A minibinder against an N-acetyltransferase domain-containing protein

The surface that this binder covers on its target, an N-acetyltransferase domain-containing protein, is made largely of loops. One displays a phenylalanine, another carries adjacent prolines and a lysine, and nearby strands and helices add both charged and nonpolar side chains. The binder is a helical protein of 91 residues. None of its versions has been made or assayed, and all structures and effects on binding are predictions.

Target sequence: MSTVEIVPAGPEDAEALTTLMHGCSAYSGEYASILHDFRVTAEHVRAHPTFLAGAAGEVLGFYSLITDPAELDMLFVADRAQGAGLGARLVGHLLEQARARGLTTVKVVSHPPAEGFYRRMGARRVGVVPARPPKVTWERPELAFDVGPR

Starting binder: SGFIDELKAKVDASDDVKELKRYVYEIDKIIDAVYRELKERPGELSEEEKRRKEEIEERLLKLFFKVAQKLRNKGYSKNGIIDNVEELLNQ

Here is the predicted structure of the unmutated complex.
């Protein structure tokens, strides 16, 4: 049985992360347009804290944190890895990384179906980002994690 | 159309944040104009004109997100770029 570990991504992981992001069915249908023109590039990984969850040489999920202003930029879990709490593990890791870096809040502009997940992980709703058609034709919840000391 | 090809060439050649911010702003304004014409004046366009504008919109959207990707590589938030292009220019 392979153990899932969360480790720093390197620039060499960029292609695998892009493939995982584009393969996630959670962004199919009406939400797909926001993702298909974005890639995870080597330059992005060098510029922003990026961590991947892997097992047996396979990437199962990842997140990317922008630190100024603090924002969870990306969080993806492969469809085949759903249902095992990997998303919660990635958020927990993110919050530990944010605290270690001295961040006090982390914003999330949430994929609408994911709002419930983030709120269960401790995020609070702080607003809504209105639709900006044709670029993004839906509203998105704006959430924040408070990351201060216990 | 030829102006999109010329703008794409400028975007592809640029790695300068100030230029990229200007390009993404300009592209965004053109997209808004095309979108308004498609949505706010539906009876004023022939089917051929509508199809051409939809193709232009699609090409401009692809170009917008290409510039957005270059800016993200420079440290800008994708959501800040998508949602508030005017504020981006003030940074």
């Amino acid at each position: 049985m392979s153990t899932v570990e969360i480790v720093p991504a390197g620039p060499e992981d960029a292609e695998a992360l892009t493939t995982l992001m584009h393969g996630c069915s959670a962004y199919s249908g009406e939400y797909a347009s926001i993702l298909h023109d974005f890639r995870v590039t080597a330059e992005h990984v060098r510029a922003h804290p990026t961590f991947l969850a892997g097992a047996a040489g396979e990437v199962l999920g990842f997140y990317s944190l922008i630190t100024d202003p603090a924002e969870l930029d990306m969080l993806f879990v492969a469809d085949r890895a759903q249902g095992a709490g990997l998303g919660a593990r990635l958020v927990g890791h993110l919050l530990e990384q944010a605290r270690a870096r001295g961040l006090t809040t982390v914003k999330v502009v949430s994929h609408p179906p994911a709002e419930g997940f983030y709120r269960r992980m401790g995020a609070r709703r702080v607003g809504v980002v209105p639709a900006r058609p044709p670029k993004v034709t839906w509203e998105r919840p704006e959430l924040a994690f408070d990351v201060g000391p216990r | 159309s030829g102006f999109i090809d010329e703008l794409k060439a400028k975007v592809d050649a640029s790695d300068d944040v100030k230029e990229l911010k200007r390009y993404v702003y300009e592209i965004d304004k053109i997209i808004d104009a095309v979108y308004r014409e498609l949505k706010e004046r539906p009876g004023e366009l022939s089917e051929e004109e509508k199809r051409r504008k939809e193709e232009i919109e699609e090409r401009l959207l692809k170009l917008f997100f290409k510039v957005a990707q270059k800016l993200r590589n420079k440290g800008y938030s994708k959501n800040g770029i998508i949602d508030n292009v005017e504020e981006l220019l003030n940074q």

At the outset, binder helices 2 and 3 meet the target loop bearing Pro133, Pro134 and Lys135. Helix 3 continues across target Phe38, while helix 4 and the loop before it reach target Glu71 and Arg140. Each variant is built from, and compared with, the best design so far.

Gly75→Leu/Ser77→Gln ranks far lower than the starting design. Both positions lie in the loop after helix 3, where the glycine grazes target His48 and the serine hydrogen-bonds to target Glu71. The variant cannot be placed reliably on the target. The turn may need small residues, though either substitution could be responsible.

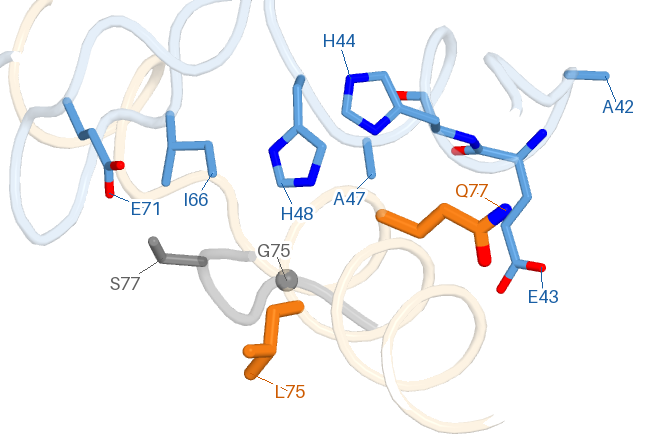
Gly75→Leu/Ser77→Gln is overlaid on the earlier pose near target His48 and Glu71, with old side chains gray, new ones orange and target residues blue. Dashes in these pictures mark polar contacts in a single prediction; the text goes by what most predictions agree on, which may be fewer bonds.

With Asp28→Met/Val85→Asp, the modelled interface deteriorates sharply. Asp28 in helix 2 forms a salt bridge with target Lys135, which Val85 in helix 5 only brushes. Methionine cannot pair with a charge, and the new aspartate apparently offers no rescue, since no dependable binding arrangement emerges.

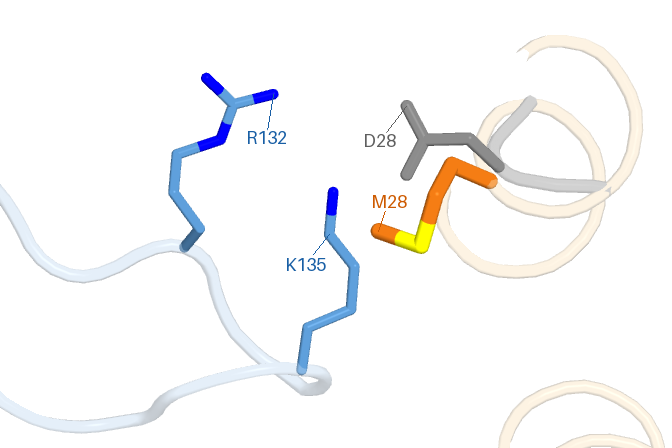
Asp28→Met is overlaid on the earlier pose beside target Arg132 and Lys135.

Leu61→Pro/Gln69→Arg, both in helix 3, is computed to be highly unfavorable. Leu61 rests against target Pro134 and Lys135, while Gln69 lies on target Phe38 and Arg39 and hydrogen-bonds to the latter's backbone. The variant's placement is uncertain. Proline probably disrupts the helix, and the new arginine may be repelled by Arg39.

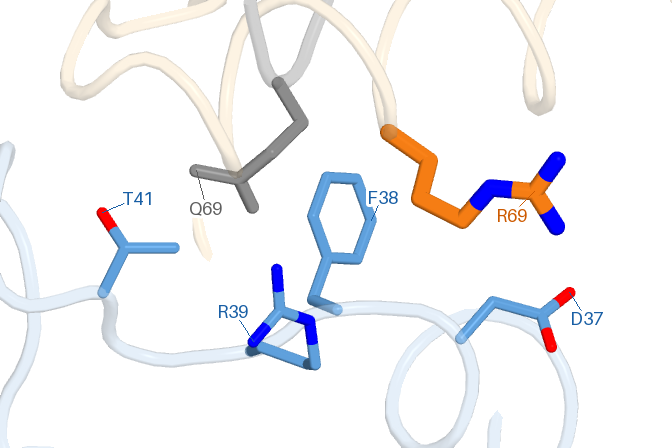
Gln69→Arg is shown with target Phe38 and Arg39.

Lys78→Arg/Val85→Pro ranks higher, and both substitutions are carried forward. In helix 4, arginine does what lysine did, touching target Phe38 and hydrogen-bonding to the backbone of target Asp73. Pro85 makes no persistent contact, and binder Asn79 loses its hydrogen bond to target Arg140. These contacts do not explain the gain, which might instead involve proline restraining the local backbone.

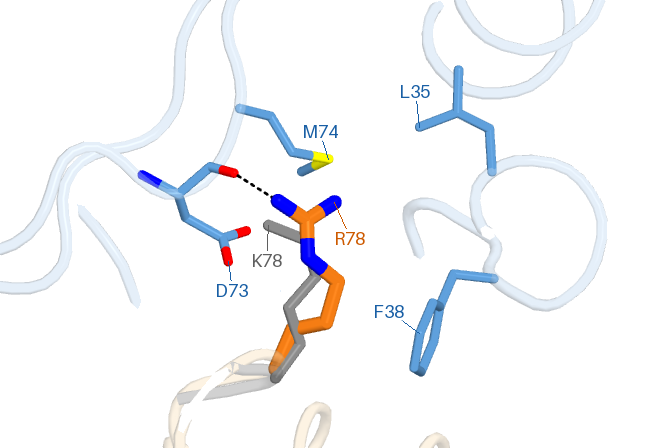
Lys78→Arg appears beside target Phe38 and Asp73.

Lys29→Glu/Asn73→Asp leaves the ranking essentially unchanged and is not retained. Position 29 in helix 2 has no lasting contact in either form. At binder position 73 in helix 3, aspartate preserves the hydrogen bond to target Thr41 but brings a negative charge close to target Glu43. Binder Asn79 regains its bond to target Arg140, perhaps offsetting that repulsion.

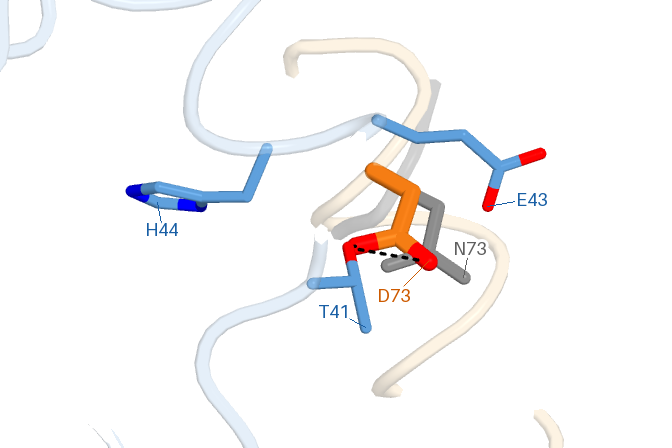
Binder Asn73→Asp is drawn with target Thr41, Glu43 and His44.

The modelled interface deteriorates greatly with Tyr35→Arg/Ile82→Val. Tyr35 in helix 2 covers target Pro133 and Pro134. Ile82 in helix 4 sits among target Ile34, Phe38 and Val136, and its backbone hydrogen-bonds to target Lys135. No trustworthy complex is obtained for the variant. Aromatic rings stack well on proline, and valine is shorter than isoleucine, so both changes may sacrifice nonpolar contact.

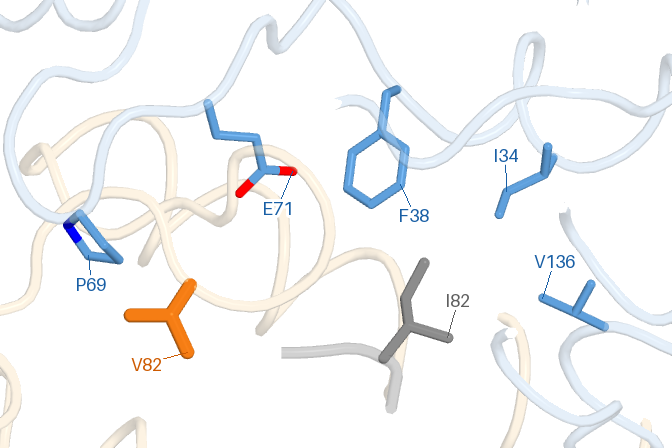
Ile82→Val is superimposed on the earlier pose among target Ile34, Phe38 and Val136.

Phe64→Trp/Ala68→Arg ranks far lower. Both helix 3 positions keep their partners, target Lys135 for position 64 and target Phe38 for position 68, but the backbone of binder Ile82 loses its hydrogen bond to Lys135. One reading is that added bulk displaces the target loop enough to break a bond that depends on close alignment.

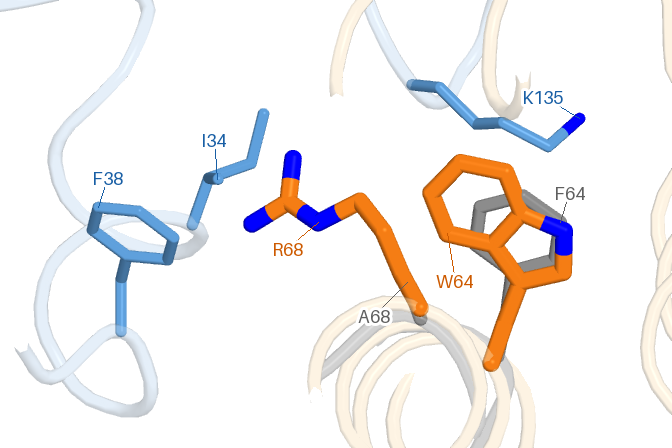
Phe64→Trp/Ala68→Arg is shown with target Ile34, Phe38 and Lys135.

Phe65→Tyr/Asn79→Phe is computed to be unfavorable. The tyrosine in helix 3 stays against target Asp37 and Phe38 and adds a hydrogen bond to the backbone of target Lys135. In helix 4, Phe79 keeps contact with target Val109 and reaches Arg140, but cannot make the asparagine's hydrogen bond to target Glu71. Depriving that carboxylate of a partner may outweigh the additions.

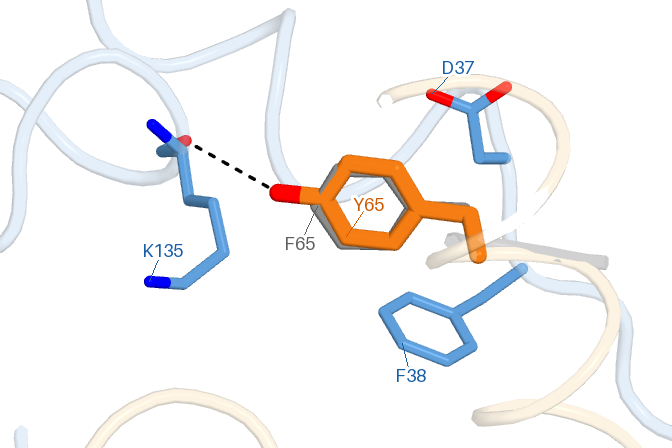
Phe65→Tyr appears with target Asp37, Phe38 and Lys135.

For Phe64→Trp/Asp83→Glu, the computed effect is strongly unfavorable. Tryptophan touches target Phe38 as well as Lys135. Glu83 in helix 4 retains the contact with target Val129 and the salt bridge to Arg140, but loses its backbone hydrogen bond to target Arg132. The backbone of binder Ile82 switches from Lys135 to Arg132, and binder Leu61 parts from Lys135. Both variants with Trp64 thus disturb the hold on this lysine, suggesting that the larger ring fits poorly, although it is never tried alone.

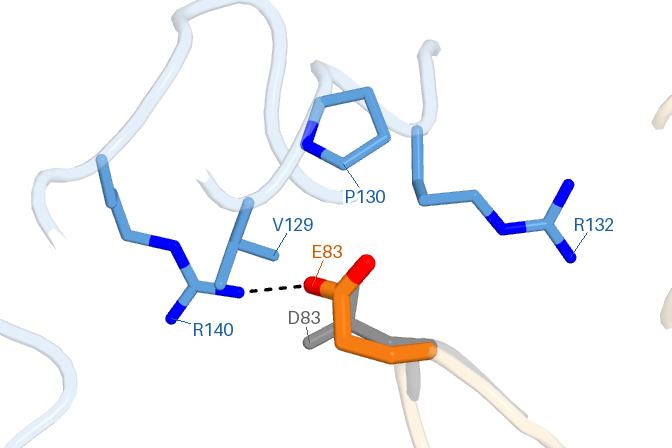
Asp83→Glu is drawn beside target Val129, Arg132 and Arg140.

Asp28→Glu/Asp83→Ile ranks much lower. In the best design so far, Asp28 forms salt bridges with target Arg132 and Lys135, and Asp83 pairs with target Arg140. The variant has no well-defined position on the target. Isoleucine removes a charge and glutamate extends one farther from the helix, either of which could spoil the match to these basic residues.

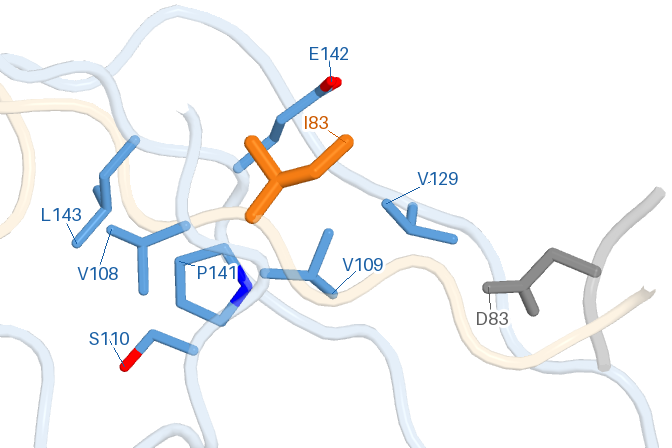
Asp83→Ile is laid onto the earlier pose near target Val109 and Val129.

With Ala33→Glu/Arg72→Val, the modelled interface improves, and both substitutions are kept. Position 33 in helix 2 has no stable target contact before or after. Arg72 in helix 3 lies on target Phe38, hydrogen-bonds to target His44 and the Arg39 backbone, and pairs with target Asp73, whereas valine merely skims Phe38, His44 and His48. Binder Arg78 now takes over the salt bridge, and binder Asn79 bonds again to target Arg140. The two binder arginines may have been competing for one site, which would make even the well-connected Arg72 dispensable.

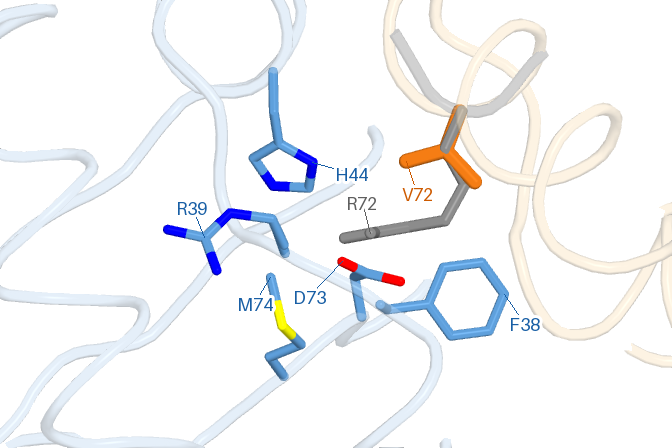
Arg72→Val is shown among target Phe38, Arg39, His44 and Asp73.

Glu57→Trp/Arg78→Tyr is computed to be very unfavorable. Position 57 in helix 3 remains against target Pro134. Tyr78 still touches target Phe38, but exchanges the hydrogen bond and salt bridge with target Asp73 for contact with target Ile34 and a bond to its backbone. Binder Phe65, Ala68 and Ile82 all leave Phe38, although Gln69 reaches it. The thinner cover over that ring may contribute to the decline.

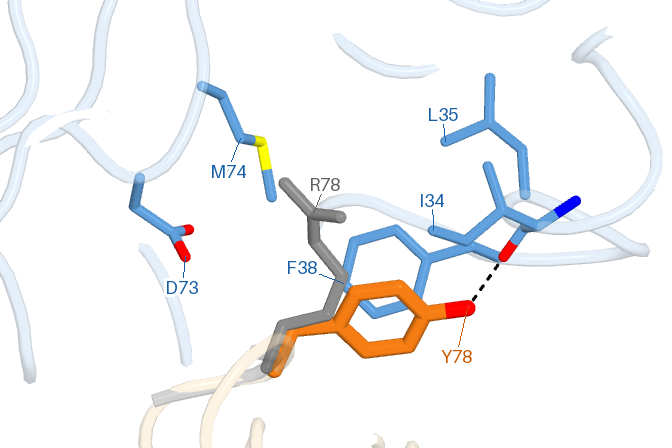
Arg78→Tyr appears with target Ile34, Phe38 and Asp73.

Phe64→Asp/Asn73→His ranks far below the best design so far. Phe64 lies along target Lys135, while binder Asn73 hydrogen-bonds to target Thr41 and touches Glu43. The altered complex is too uncertain for its contacts to be read. Aspartate might seem a natural partner for lysine, but the ring it replaces probably serves to shelter the lysine's hydrocarbon stem. Histidine may also fit less well beside Thr41.

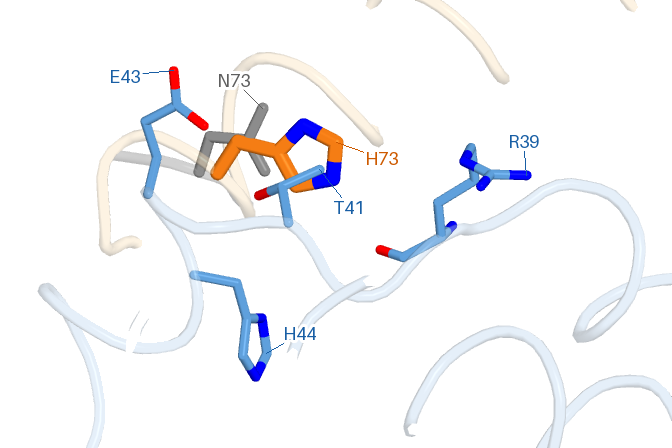
Binder Asn73→His is overlaid on the earlier pose near target Thr41 and Glu43.

Under Asp28→Gly/Phe64→Arg, the modelled interface deteriorates severely. Neither new residue keeps a regular contact, so target Lys135 loses both its salt bridge and its original aromatic neighbor. Binder Phe65 now meets the lysine, but binder Ile82 loses its backbone bond to it, along with contact with target Phe38. Removing an acid and adding a base plausibly makes a poor match for this positively charged loop.

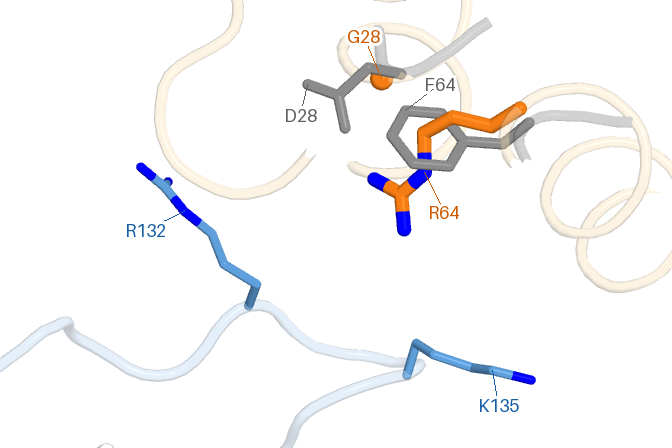
Asp28→Gly/Phe64→Arg is drawn with target Arg132 and Lys135.

Glu57→Asp/Leu61→Tyr ranks lower. The shorter acid scarcely reaches target Pro134, and the tyrosine also gives up that proline, while staying on target Lys135 and adding a hydrogen bond to target Asp37. The bond from the binder's Ile82 backbone to Lys135 disappears. The new polar contact seems not to repay a looser fit around the loop.

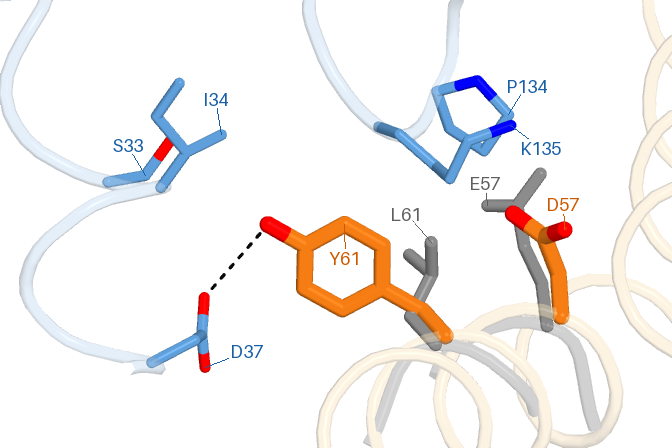
Glu57→Asp/Leu61→Tyr is shown beside target Asp37, Pro134 and Lys135.

Ile31→Leu/Ala68→Leu is computed to be favorable, and the pair is carried forward. Leu31 in helix 2 keeps the contact with target Pro134, and Leu68 offers target Phe38 more nonpolar surface than alanine did. Binder Gln69 gains contact with Phe38, and Ile82 with target Val136, while Phe65 leaves target Asp37 and Phe38. Binder Arg78 trades its salt bridge with target Asp73 for a hydrogen bond to the backbone of target Ile34. Closer nonpolar packing is a plausible cause, but neither leucine can be credited separately.

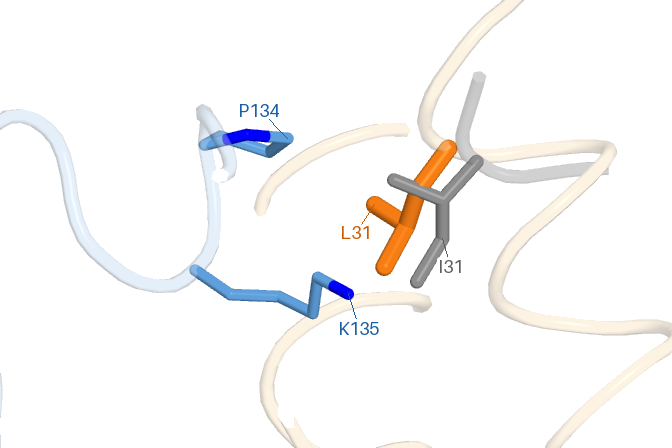
Ile31→Leu appears next to target Pro134 and Lys135.

The modelled interface deteriorates steeply with Ser77→Trp/Arg78→Asp. Tryptophan leans on target Ile66 and Glu71 without the serine's hydrogen bond to Glu71. Asp78 loses the arginine's contacts with target Ile34 and Phe38 and sits near target Asp73, where like charges probably repel. Binder Val72 also loses contact with target His44.

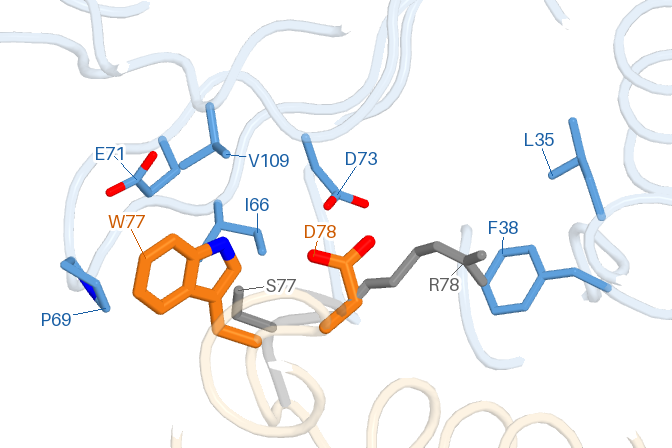
Ser77→Trp/Arg78→Asp is drawn with target Phe38, Ile66, Glu71 and Asp73.

Leu31→Arg/Ser77→Ala ranks far lower. Leu31 provides a nonpolar surface for target Pro134, and Ser77 a hydroxyl for target Glu71. No convincing placement is found for the variant. Arginine would bring positive charge toward target Lys135, and alanine lacks the hydroxyl, so either could account for the result.

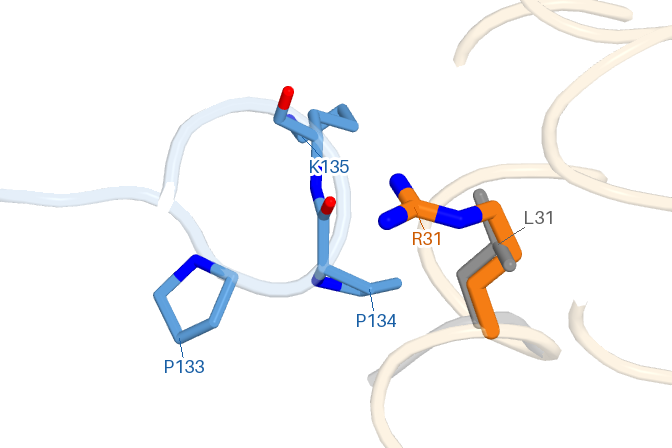
Leu31→Arg is superimposed on the earlier pose beside target Pro133, Pro134 and Lys135.

The best design overall carries Ile31→Leu/Ala33→Glu/Ala68→Leu/Arg72→Val/Lys78→Arg/Val85→Pro. It ranks far higher than the starting design, and its interface is predicted with confidence.

Final binder: SGFIDELKAKVDASDDVKELKRYVYEIDKILDEVYRELKERPGELSEEEKRRKEEIEERLLKLFFKVLQKLVNKGYSRNGIIDNPEELLNQ

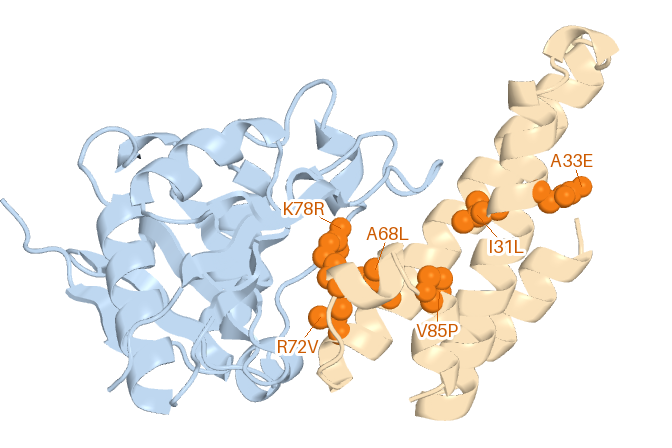
The final complex is shown with the target pale blue, the binder pale orange and the side chains that differ from the start as orange spheres.

Because the substitutions come in pairs, the preferences of single positions remain inferences. Around target Pro133, Pro134 and Lys135, the predictions favor a largely nonpolar cradle of binder Leu31, Tyr35, Leu61, Phe64 and Phe65, with Glu57 long enough to reach Pro134 and Asp28 pairing with the lysine. The hydrogen bond from the binder's Ile82 backbone to that lysine appears worth protecting, since every variant seen to lose it ranks lower.

Around target Phe38, the predictions favor aliphatic side chains at binder positions 68 and 72, flanked by Gln69 and the long, basic Arg78. Elsewhere they favor compact polar residues: binder Ser77 and Asn79 for target Glu71, Asp83 for target Arg140, and asparagine or aspartate at binder position 73 for target Thr41. They argue against proline within helix 3, bulky residues in the following loop, tryptophan or a charge at position 64, an acid at position 78, and new positive charges facing the target's proline and lysine loop.